Reading a Helical Binder Against a Streptomyces DUF4232 Domain

How does a small helical protein hold a surface that is greasy in the middle, positively charged at one edge and ringed by polar loops? The greasy part asks for carbon-rich side chains, the arginine beside it asks for negative charge, and the loops offer backbone groups that need hydrogen-bonding partners. One helix face has to answer all three.

The target is a DUF4232 domain-containing protein from Streptomyces; DUF marks a domain family of unknown function. The binder is a minibinder whose helix 2 does most of the touching. Every structure and every outcome below is computed by a model, and no experiment has tested any of them.

Target sequence: MRTNRRTTAALVTLTAALSLTTLAGTAATAAAPAKSAAPVACSAATTKVTVKEVQRPVNHLLLTAKNTGTKTCYAYNAPYLRFDEAQSATQVLRDSVPQAVVTLKPGQSAYAGIGTSSPEGEDGYDAKKLGVLFSNRAANGSVGTTAHPKLPGGSVYVDTSAFVTYWQSTAADALYW

Starting binder sequence: EEEEILEEMERILEELRRLREEISEALEEIERERKRPRRGGRGRRRRRRYLDRAENFLYQMSIGLLFDIQDMEELIRAA

Structure prediction before any mutation:
Amino acid sequence: MRTNRRTTAALVTLTAALSLTTLAGTAATAAAPAKSAAPVACSAATTKVTVKEVQRPVNHLLLTAKNTGTKTCYAYNAPYLRFDEAQSATQVLRDSVPQAVVTLKPGQSAYAGIGTSSPEGEDGYDAKKLGVLFSNRAANGSVGTTAHPKLPGGSVYVDTSAFVTYWQSTAADALYW
Amino acid sequence: EEEEILEEMERILEELRRLREEISEALEEIERERKRPRRGGRGRRRRRRYLDRAENFLYQMSIGLLFDIQDMEELIRAA
């Protein structure tokens, strides 16, 4: 009747393994809900989107998104741009990634630089419309509806060299490119 | 008639979404190809540039389709 202590120890070991599994499941459940609720992406519904001509650099526009909401929002990645009914979005300068995600408290603004044309560009035309979509966090989709800021002077000359920067926290940083 | 126009708009929207899904699959395939073990050298750099160009083209087209989808959704809501 002394050989059953090893069997009891095996049952206790199995119980401890089940307890570890339960703790791991509980920790995973507790972590998941908090992250999905915290970040608010900036969108056309929470910002005022405007575009203006700048004197320097030449052939540039400044895109501004001002947080008009009551909550902080994150201006993820770069704005998606479409001039008129272009089949593809305006190319994004990947080297313009900011040091940190641009975060907008109510009343704060994010900025993106838009290069419209260059001597190396081809197939230039006068665009009359600009569509702006906000990127989601993963940069594989959009948040909200398309914003339609008016182009300065009603139109802008664009060619195949047009580009847009990532969102920046200052106009100076946006217009570096 | 108005009902036929709305049905055609919804059909176009479904096709736009399908095209984006196809582009997403192609982008995933490019990502898998990047991760494949390869021998080093000049062929690796040339292939990397080719994959980067293809990805950039597909991504820009995929975002263009996002605009088309948003436009169509707005038209359907207004009907």

In the starting model, the binder's Phe67 sits on a target patch made of Tyr80, Leu81, Arg82, Gly131, Val132, Leu133 and Thr146. Around it on helix 2, Ile63 rests on Tyr80 and Ala89, Leu66 covers Tyr80 and Gly141, Met61 lies against Gln87 and Ser88, and Gln70 touches Leu133. Asp68 and Asp71 both form salt bridges with the target's Arg82. Tyr59 hydrogen-bonds to Tyr80 and to the backbone of Ala139, while Gln60 pairs backbone to backbone with Ala89 and leans on Gln91. From helix 1, Arg20 hydrogen-bonds to the backbone of Asn140. This design is the first incumbent, and each variant is compared with the incumbent of its moment.

1. Which direction does binding move with R20L + I63A + D71E? Prediction: Nowhere; it stays flat, and the incumbent stands. Leu20 gives up the hydrogen bond to Asn140's backbone, and Ala63 keeps Tyr80 but loses Ala89. Glu71 still pairs with Arg82, though it now sits near the target's Glu85, a like charge. The pose shifts: Tyr59 trades its hydrogen bonds for packing against Tyr80 and Val92, the backbone pairing of Gln60 with Ala89 disappears, and Glu55 forms a salt bridge with Arg94. The new contacts probably offset the lost ones.

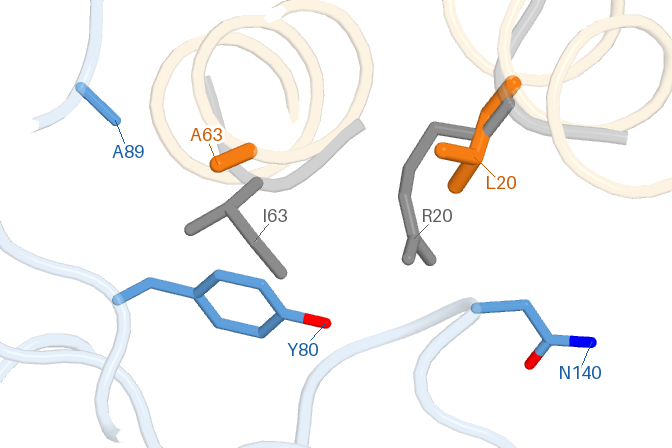
Close-up of R20L and I63A, the old binder laid onto the new pose, with old side chains gray, new ones orange and the target's Tyr80, Ala89 and Asn140 blue. The close-ups each come from a single predicted structure, whose polar contacts are dashed; the text follows the consensus of the predictions, so the two can differ.

2. Is binding to the target preserved in the Y59D + L66G + Q70R variant? Prediction: No, it's greatly reduced, so the incumbent stays. The model finds no docked arrangement it trusts, so new contacts cannot be read. What is at stake is clear from the old ones: Tyr59's contacts with Tyr80 and Ala139, Leu66's cover over Tyr80 and Gly141, and Gln70's touch on Leu133. A likely reason is lost greasy surface, since aspartate is charged and glycine has no side chain, but the three mutations cannot be separated.

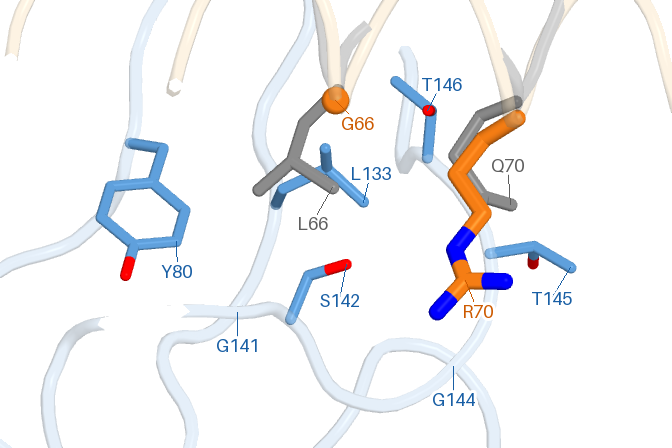
Close-up of L66G and Q70R, the variant laid onto the earlier design's pose, with the target's Tyr80, Leu133, Gly141 and Thr146 among the residues drawn.

3. What happens to binding if we go with N56Y + F67W + Q70S? Prediction: It gets much weaker, and the incumbent is kept. Again no reliable pose emerges. Asn56 has no steady target contact to lose, and Gln70 has only Leu133, whereas Phe67 touches the whole central patch. Tryptophan is also aromatic but larger, so it may not fit where phenylalanine does. That remains a guess, because Tyr56 and Ser70 arrive with it.

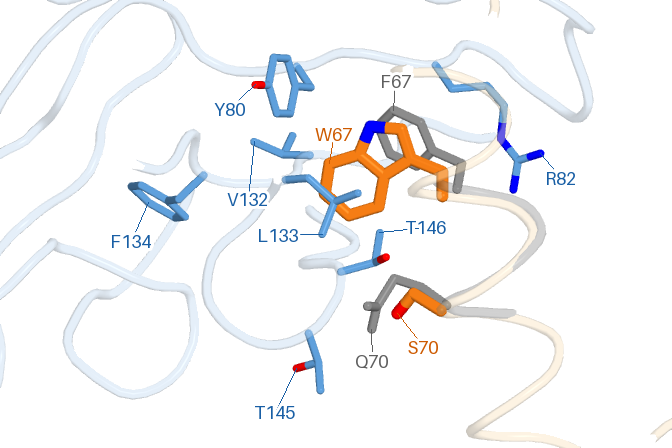
Close-up of F67W and Q70S, the variant laid onto the earlier design's pose, with the target's Tyr80, Arg82, Leu133 and Thr146 among the residues drawn.

4. Which direction does binding move with I63L + F67I + R77K? Prediction: Sharply downward; the incumbent is unchanged. The model cannot place this variant with confidence either. I63L swaps one aliphatic side chain for another of the same size, and R77K keeps a positive charge at a site that only grazes Thr145. F67I is the larger chemical change, removing the aromatic ring from the central patch. It is the likeliest cause, though the variant does not isolate it.

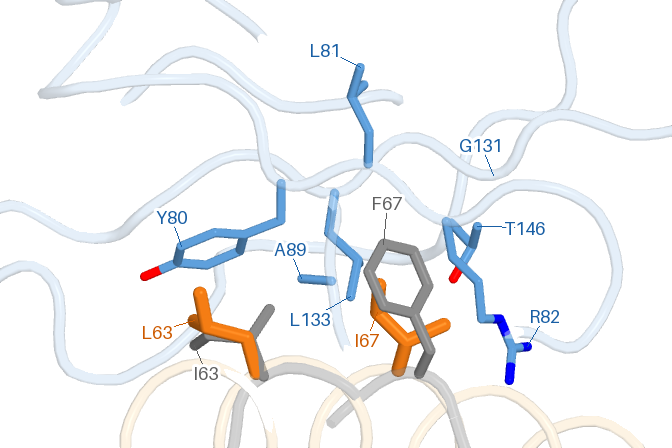
Close-up of I63L and F67I, the variant laid onto the earlier design's pose, with the target's Tyr80, Arg82, Ala89 and Leu133 among the residues drawn.

5. Is binding to the target preserved in the Q60P + L66M + D68L variant? Prediction: No, it's far weaker, and the incumbent remains. Met66 keeps the contacts of Leu66 with Tyr80 and Gly141. Pro60 loses both the backbone pairing with Ala89 and the contact with Gln91, and Leu68 loses the salt bridge with Arg82. The pose shifts as well, costing Tyr59 its hydrogen bonds to Tyr80 and Ala139 and Phe67 its contact with Val132. Proline fits poorly inside a helix, which may explain part of the disturbance.

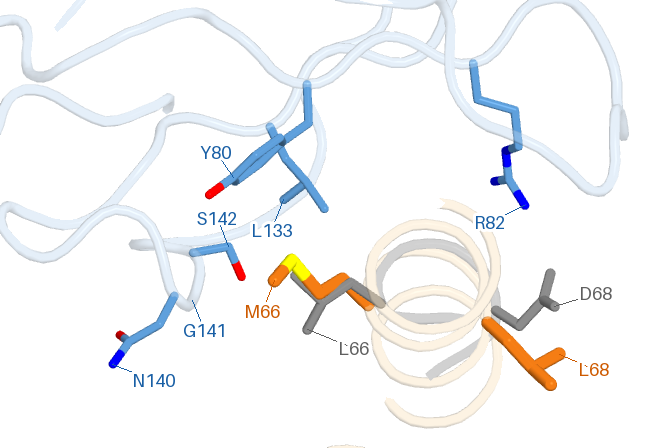
Close-up of L66M and D68L, with the target's Tyr80, Arg82, Leu133 and Gly141 among the residues drawn.

6. What happens to binding if we go with F67Y + D68V? Prediction: It becomes much weaker, so the incumbent holds its place. No trustworthy pose is found. Tyrosine keeps the ring of Phe67 but adds a polar hydroxyl at the central patch, while valine removes the charge that Asp68 offers Arg82. Either change could hurt, and the pair does not say which matters more.

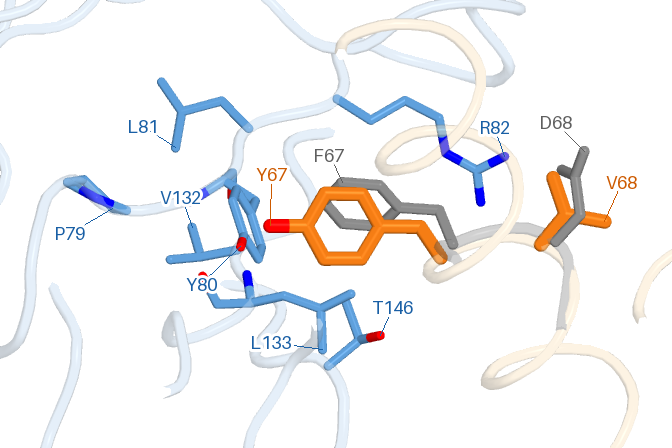
Close-up of F67Y and D68V, the variant laid onto the earlier design's pose, with the target's Tyr80, Arg82, Val132 and Leu133 among the residues drawn.

7. Which direction does binding move with Y59W + Q60E + D68M? Prediction: Nowhere clear; it is about level, and the incumbent stays. Trp59 keeps the hydrogen bond to Ala139's backbone and replaces the one to Tyr80 with packing on Tyr80 and Val92. Glu60 retains the backbone pairing with Ala89 and the contact with Gln91. Met68 gives up the salt bridge with Arg82 and rests on Gln87 instead, as the pose shifts a little. Asp71 is still there to offer Arg82 a negative charge, which may be why losing Asp68 costs little here.

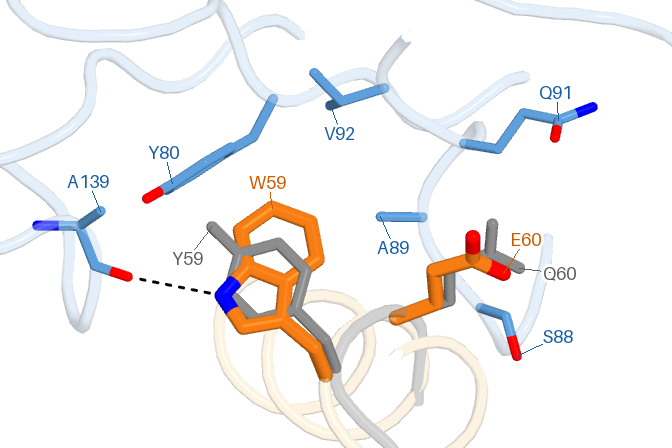
Close-up of Y59W and Q60E, the old binder laid onto the new pose, with the target's Tyr80, Ala89, Gln91 and Val92 among the residues drawn.

8. Is binding to the target preserved in the E14A + I63L + Q70D variant? Prediction: Preserved and improved. All three mutations carry forward in a new incumbent. Position 14, on helix 1, has no steady target contact before or after. Leu63 holds the same Tyr80 and Ala89 as Ile63 did. Asp70 changes more: it leaves Leu133, rests on Thr145 and hydrogen-bonds to Thr146, both to the residue itself and to its backbone. Glu55 also gains a salt bridge with Arg94. A small, charged side chain probably suits this polar threonine loop better than glutamine, though the gain belongs to the set.

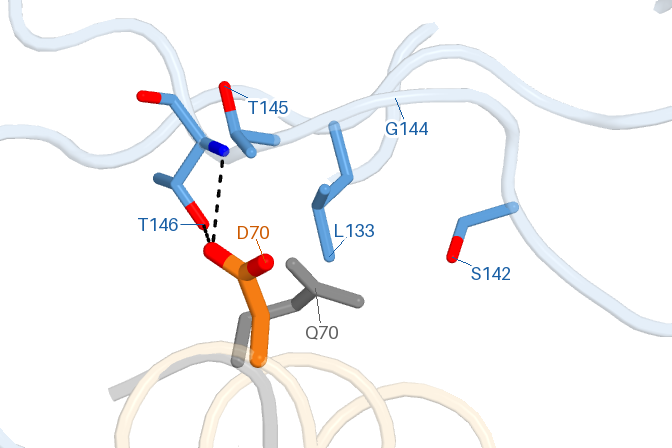
Close-up of Q70D, with the target's Leu133, Ser142, Thr145 and Thr146 among the residues drawn.

9. What happens to binding if we go with Q60A + L66I? Prediction: It gets far weaker, and the incumbent is retained. The binder settles in a different pose. Ala60 loses the backbone pairing with Ala89 and the contact with Gln91, coming only slightly near Ser88. Ile66 still covers Tyr80 but no longer reaches Gly141. Isoleucine matches leucine in size but branches differently, so shape may matter at 66; the short Ala60 may contribute just as much.

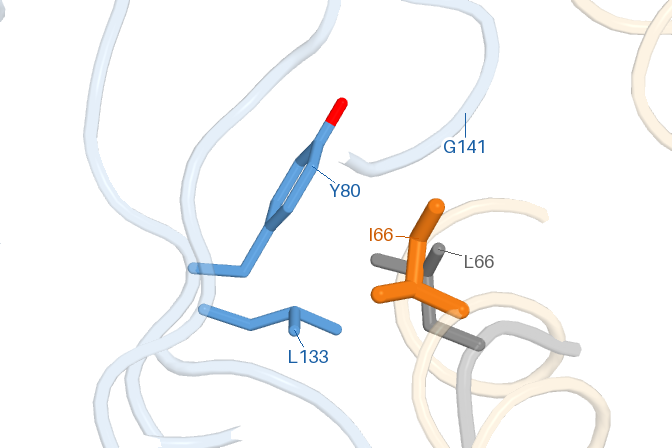
Close-up of L66I, the old binder laid onto the new pose, with the target's Tyr80, Leu133 and Gly141 drawn.

10. Which direction does binding move with I23V + D70N? Prediction: Steeply downward; the incumbent does not change. Position 23, on helix 1, has no steady target contact in either form. Asn70 loses the hydrogen bonds to Thr146 and the contact with Thr145, and falls back on Leu133. Leu66 gains Leu133 and Ser142, but Tyr59 loses Ala139's backbone, Gln60 its pairing with Ala89, and Phe67 its contact with Val132. Asparagine is close to aspartate in size but uncharged, so the negative charge probably matters at 70.

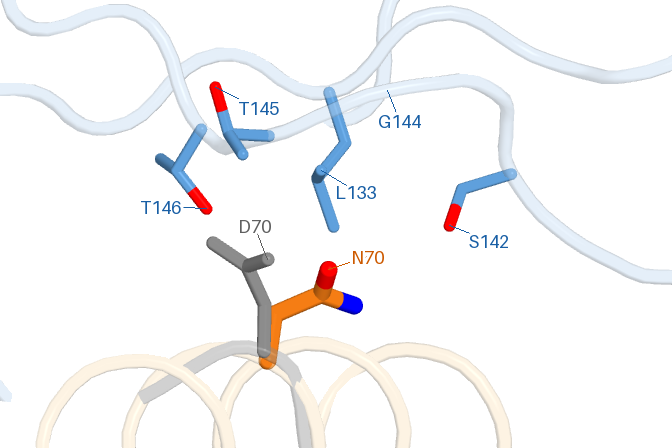
Close-up of D70N, with the target's Leu133, Ser142, Thr145 and Thr146 among the residues drawn.

11. Is binding to the target preserved in the L19Q + Q60R variant? Prediction: Yes, and improved. Both mutations carry forward, and this variant becomes the incumbent. Position 19, on helix 1, has no steady target contact in either form. Arg60 keeps the backbone pairing with Ala89 and the contact with Gln91, and its side chain adds a hydrogen bond to Ala89's backbone. Nearby, Asn56 gains a hydrogen bond to Gln91, and Met61 again lies on Gln87 and Ser88, while Glu55 loses its salt bridge with Arg94. Arginine's long, polar side chain plausibly suits this loop.

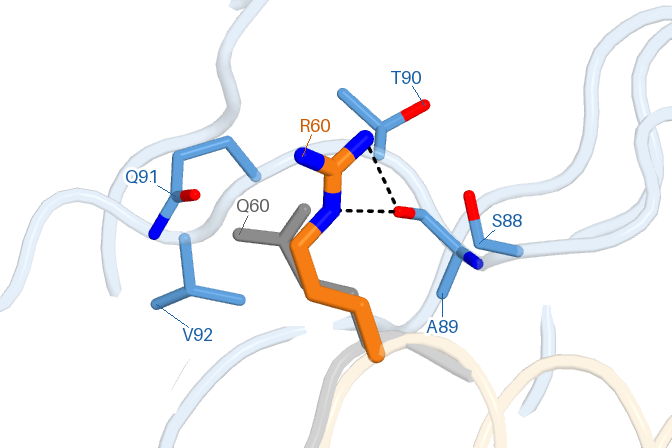
Close-up of Q60R, with the target's Ser88, Ala89, Thr90 and Gln91 among the residues drawn.

12. What happens to binding if we go with S24N + D71G? Prediction: Nothing much; it's roughly unchanged, and the incumbent stays. Position 24, on helix 1, makes no steady target contact. Gly71 gives up the salt bridge with Arg82, and Tyr59 loses its hydrogen bond to Tyr80. Asp71 also sits close to the target's Glu85, so removing it may relieve some repulsion while Asp68 remains to face Arg82.

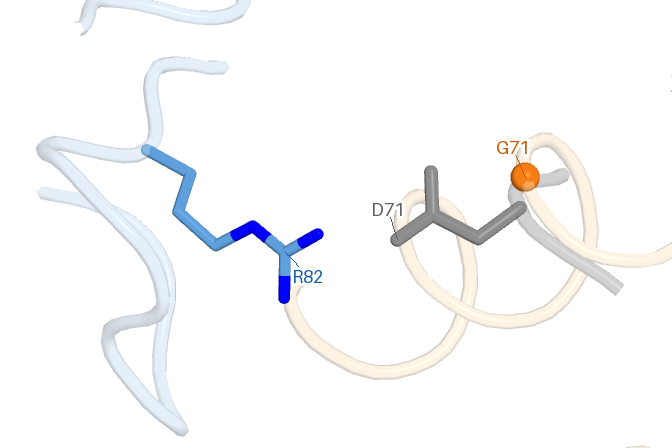
Close-up of D71G, with the target's Arg82 drawn.

13. Which direction does binding move with E21Q + F67H + D70E? Prediction: Far downward; the incumbent is kept. The model reaches no dependable pose. Glu21 has no steady target contact to lose. His67 is a smaller, more polar ring on the greasy patch, and Glu70 keeps the charge of Asp70 on a longer side chain beside Thr145 and Thr146. The polarity of histidine is a plausible reason, but the two contact mutations are not separated.

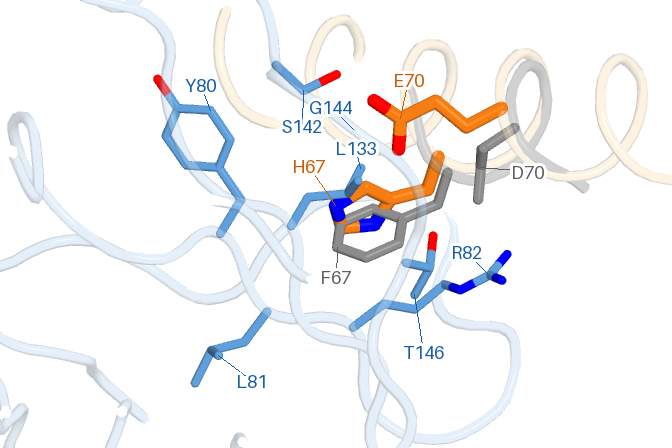
Close-up of F67H and D70E, the variant laid onto the earlier design's pose, with the target's Tyr80, Arg82, Leu133 and Thr146 among the residues drawn.

14. Is binding to the target preserved in the S62Q + G64N + D71G variant? Prediction: No, it's heavily reduced, and the incumbent remains. Some contacts are actually gained: Gln62 rests on Asn140, and Asn64 hydrogen-bonds to Gln87's backbone and touches Ser88. But the pose shifts, and Asn56 loses Gln91 while Tyr59 loses its hydrogen bonds to Tyr80 and Ala139. Gly71 also drops the salt bridge with Arg82, a loss that is roughly neutral alongside S24N. The added bulk at 62 and 64 may therefore be what pushes the helix away from its better position.

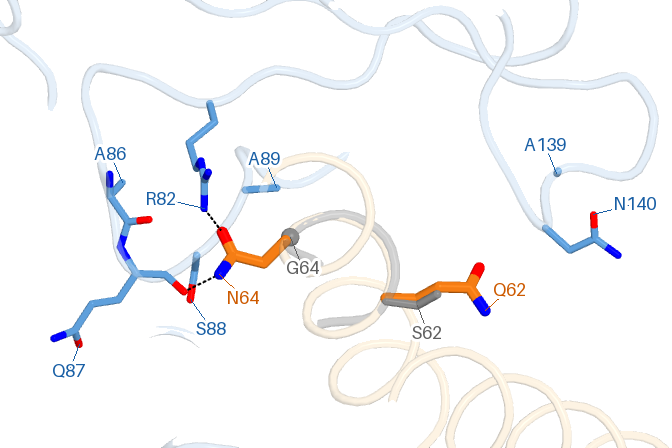
Close-up of S62Q and G64N, the old binder laid onto the new pose, with the target's Gln87, Ser88, Ala89 and Asn140 among the residues drawn.

15. What happens to binding if we go with E55D + S62Q + M72T? Prediction: Binding gets weaker, and the incumbent stands. None of these helix 2 positions has a steady target contact before or after, and no other contact changes. The contacts do not explain the drop.

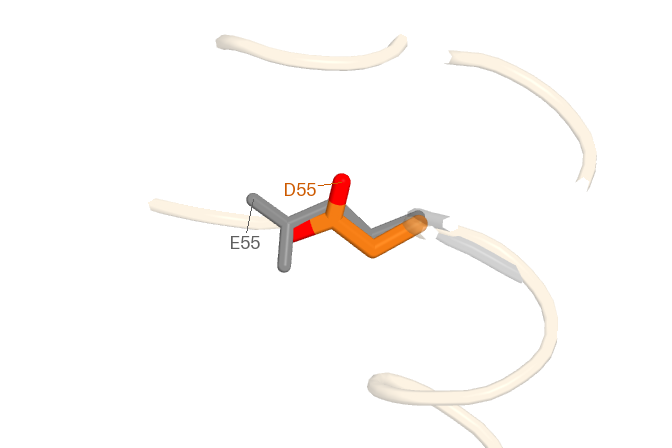
Close-up of E55D, the old binder laid onto the new pose, with no target residue near enough to be drawn.

16. Which direction does binding move with R20Q + F67Y + D68A? Prediction: Strongly downward; the incumbent is unchanged. No convincing pose appears. Gln20 lacks the charge of Arg20, which hydrogen-bonds to Asn140's backbone, and Ala68 cannot form a salt bridge with Arg82. Tyr67 once more puts a hydroxyl at the greasy patch, a plausible cause, but as with F67Y + D68V the change at 68 comes along with it.

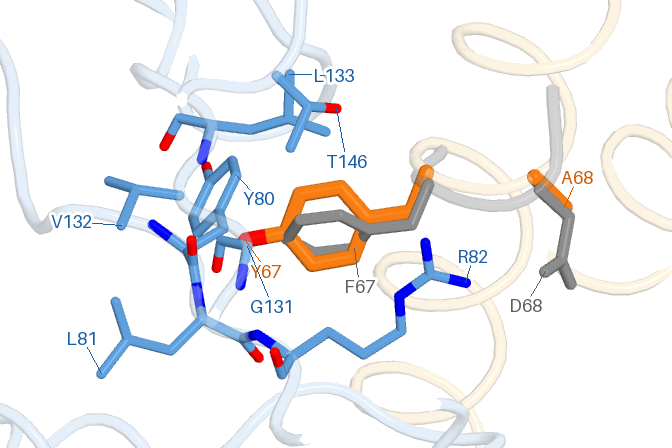
Close-up of F67Y and D68A, the variant laid onto the earlier design's pose, with the target's Tyr80, Arg82, Val132 and Leu133 among the residues drawn.

The best design overall is the L19Q + Q60R variant, which also carries E14A, I63L and Q70D. It is predicted to bind far better than the starting design, and its modelled interface is confident.

Final binder sequence: EEEEILEEMERILAELRRQREEISEALEEIERERKRPRRGGRGRRRRRRYLDRAENFLYRMSLGLLFDIDDMEELIRAA

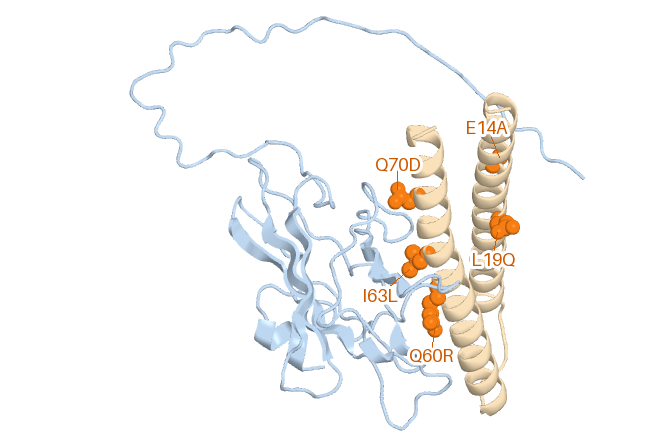
The whole final complex, target pale blue and binder pale orange, with the side chains that differ from the start shown as orange spheres.

What does this target want from a binder? The predictions favor a phenylalanine at 67, at the center of the patch from Tyr80 to Leu133. Tryptophan, isoleucine, tyrosine and histidine all appear there in variants that fall far behind, though always with other mutations. Beside it, leucine at 66 is the safest choice, since glycine, methionine and isoleucine each appear only in much weaker combinations. At 63, an aliphatic side chain suits Tyr80 and Ala89.

The polar rim asks for more specific partners. At 70, aspartate is favored beside Thr145 and Thr146; asparagine does much worse in a variant whose other mutation touches nothing. At 60, arginine can serve Ala89 and Gln91 together; glutamate is tolerated in one combination, while proline and alanine occur in poor ones. At 59, a large aromatic is favored: tyrosine is kept, tryptophan holds level in company, and aspartate appears in a failure. Arg82 wants negative charge, yet losing either Asp68 or Asp71 can be tolerated while the other remains; losing both is untested. Arg20 is helpful rather than clearly essential.

The predictions advise against polar or misfitting replacements at the central patch, proline at 60, and, more tentatively, added bulk at 62 and 64. They also caution that positions without target contact are not automatically free to change.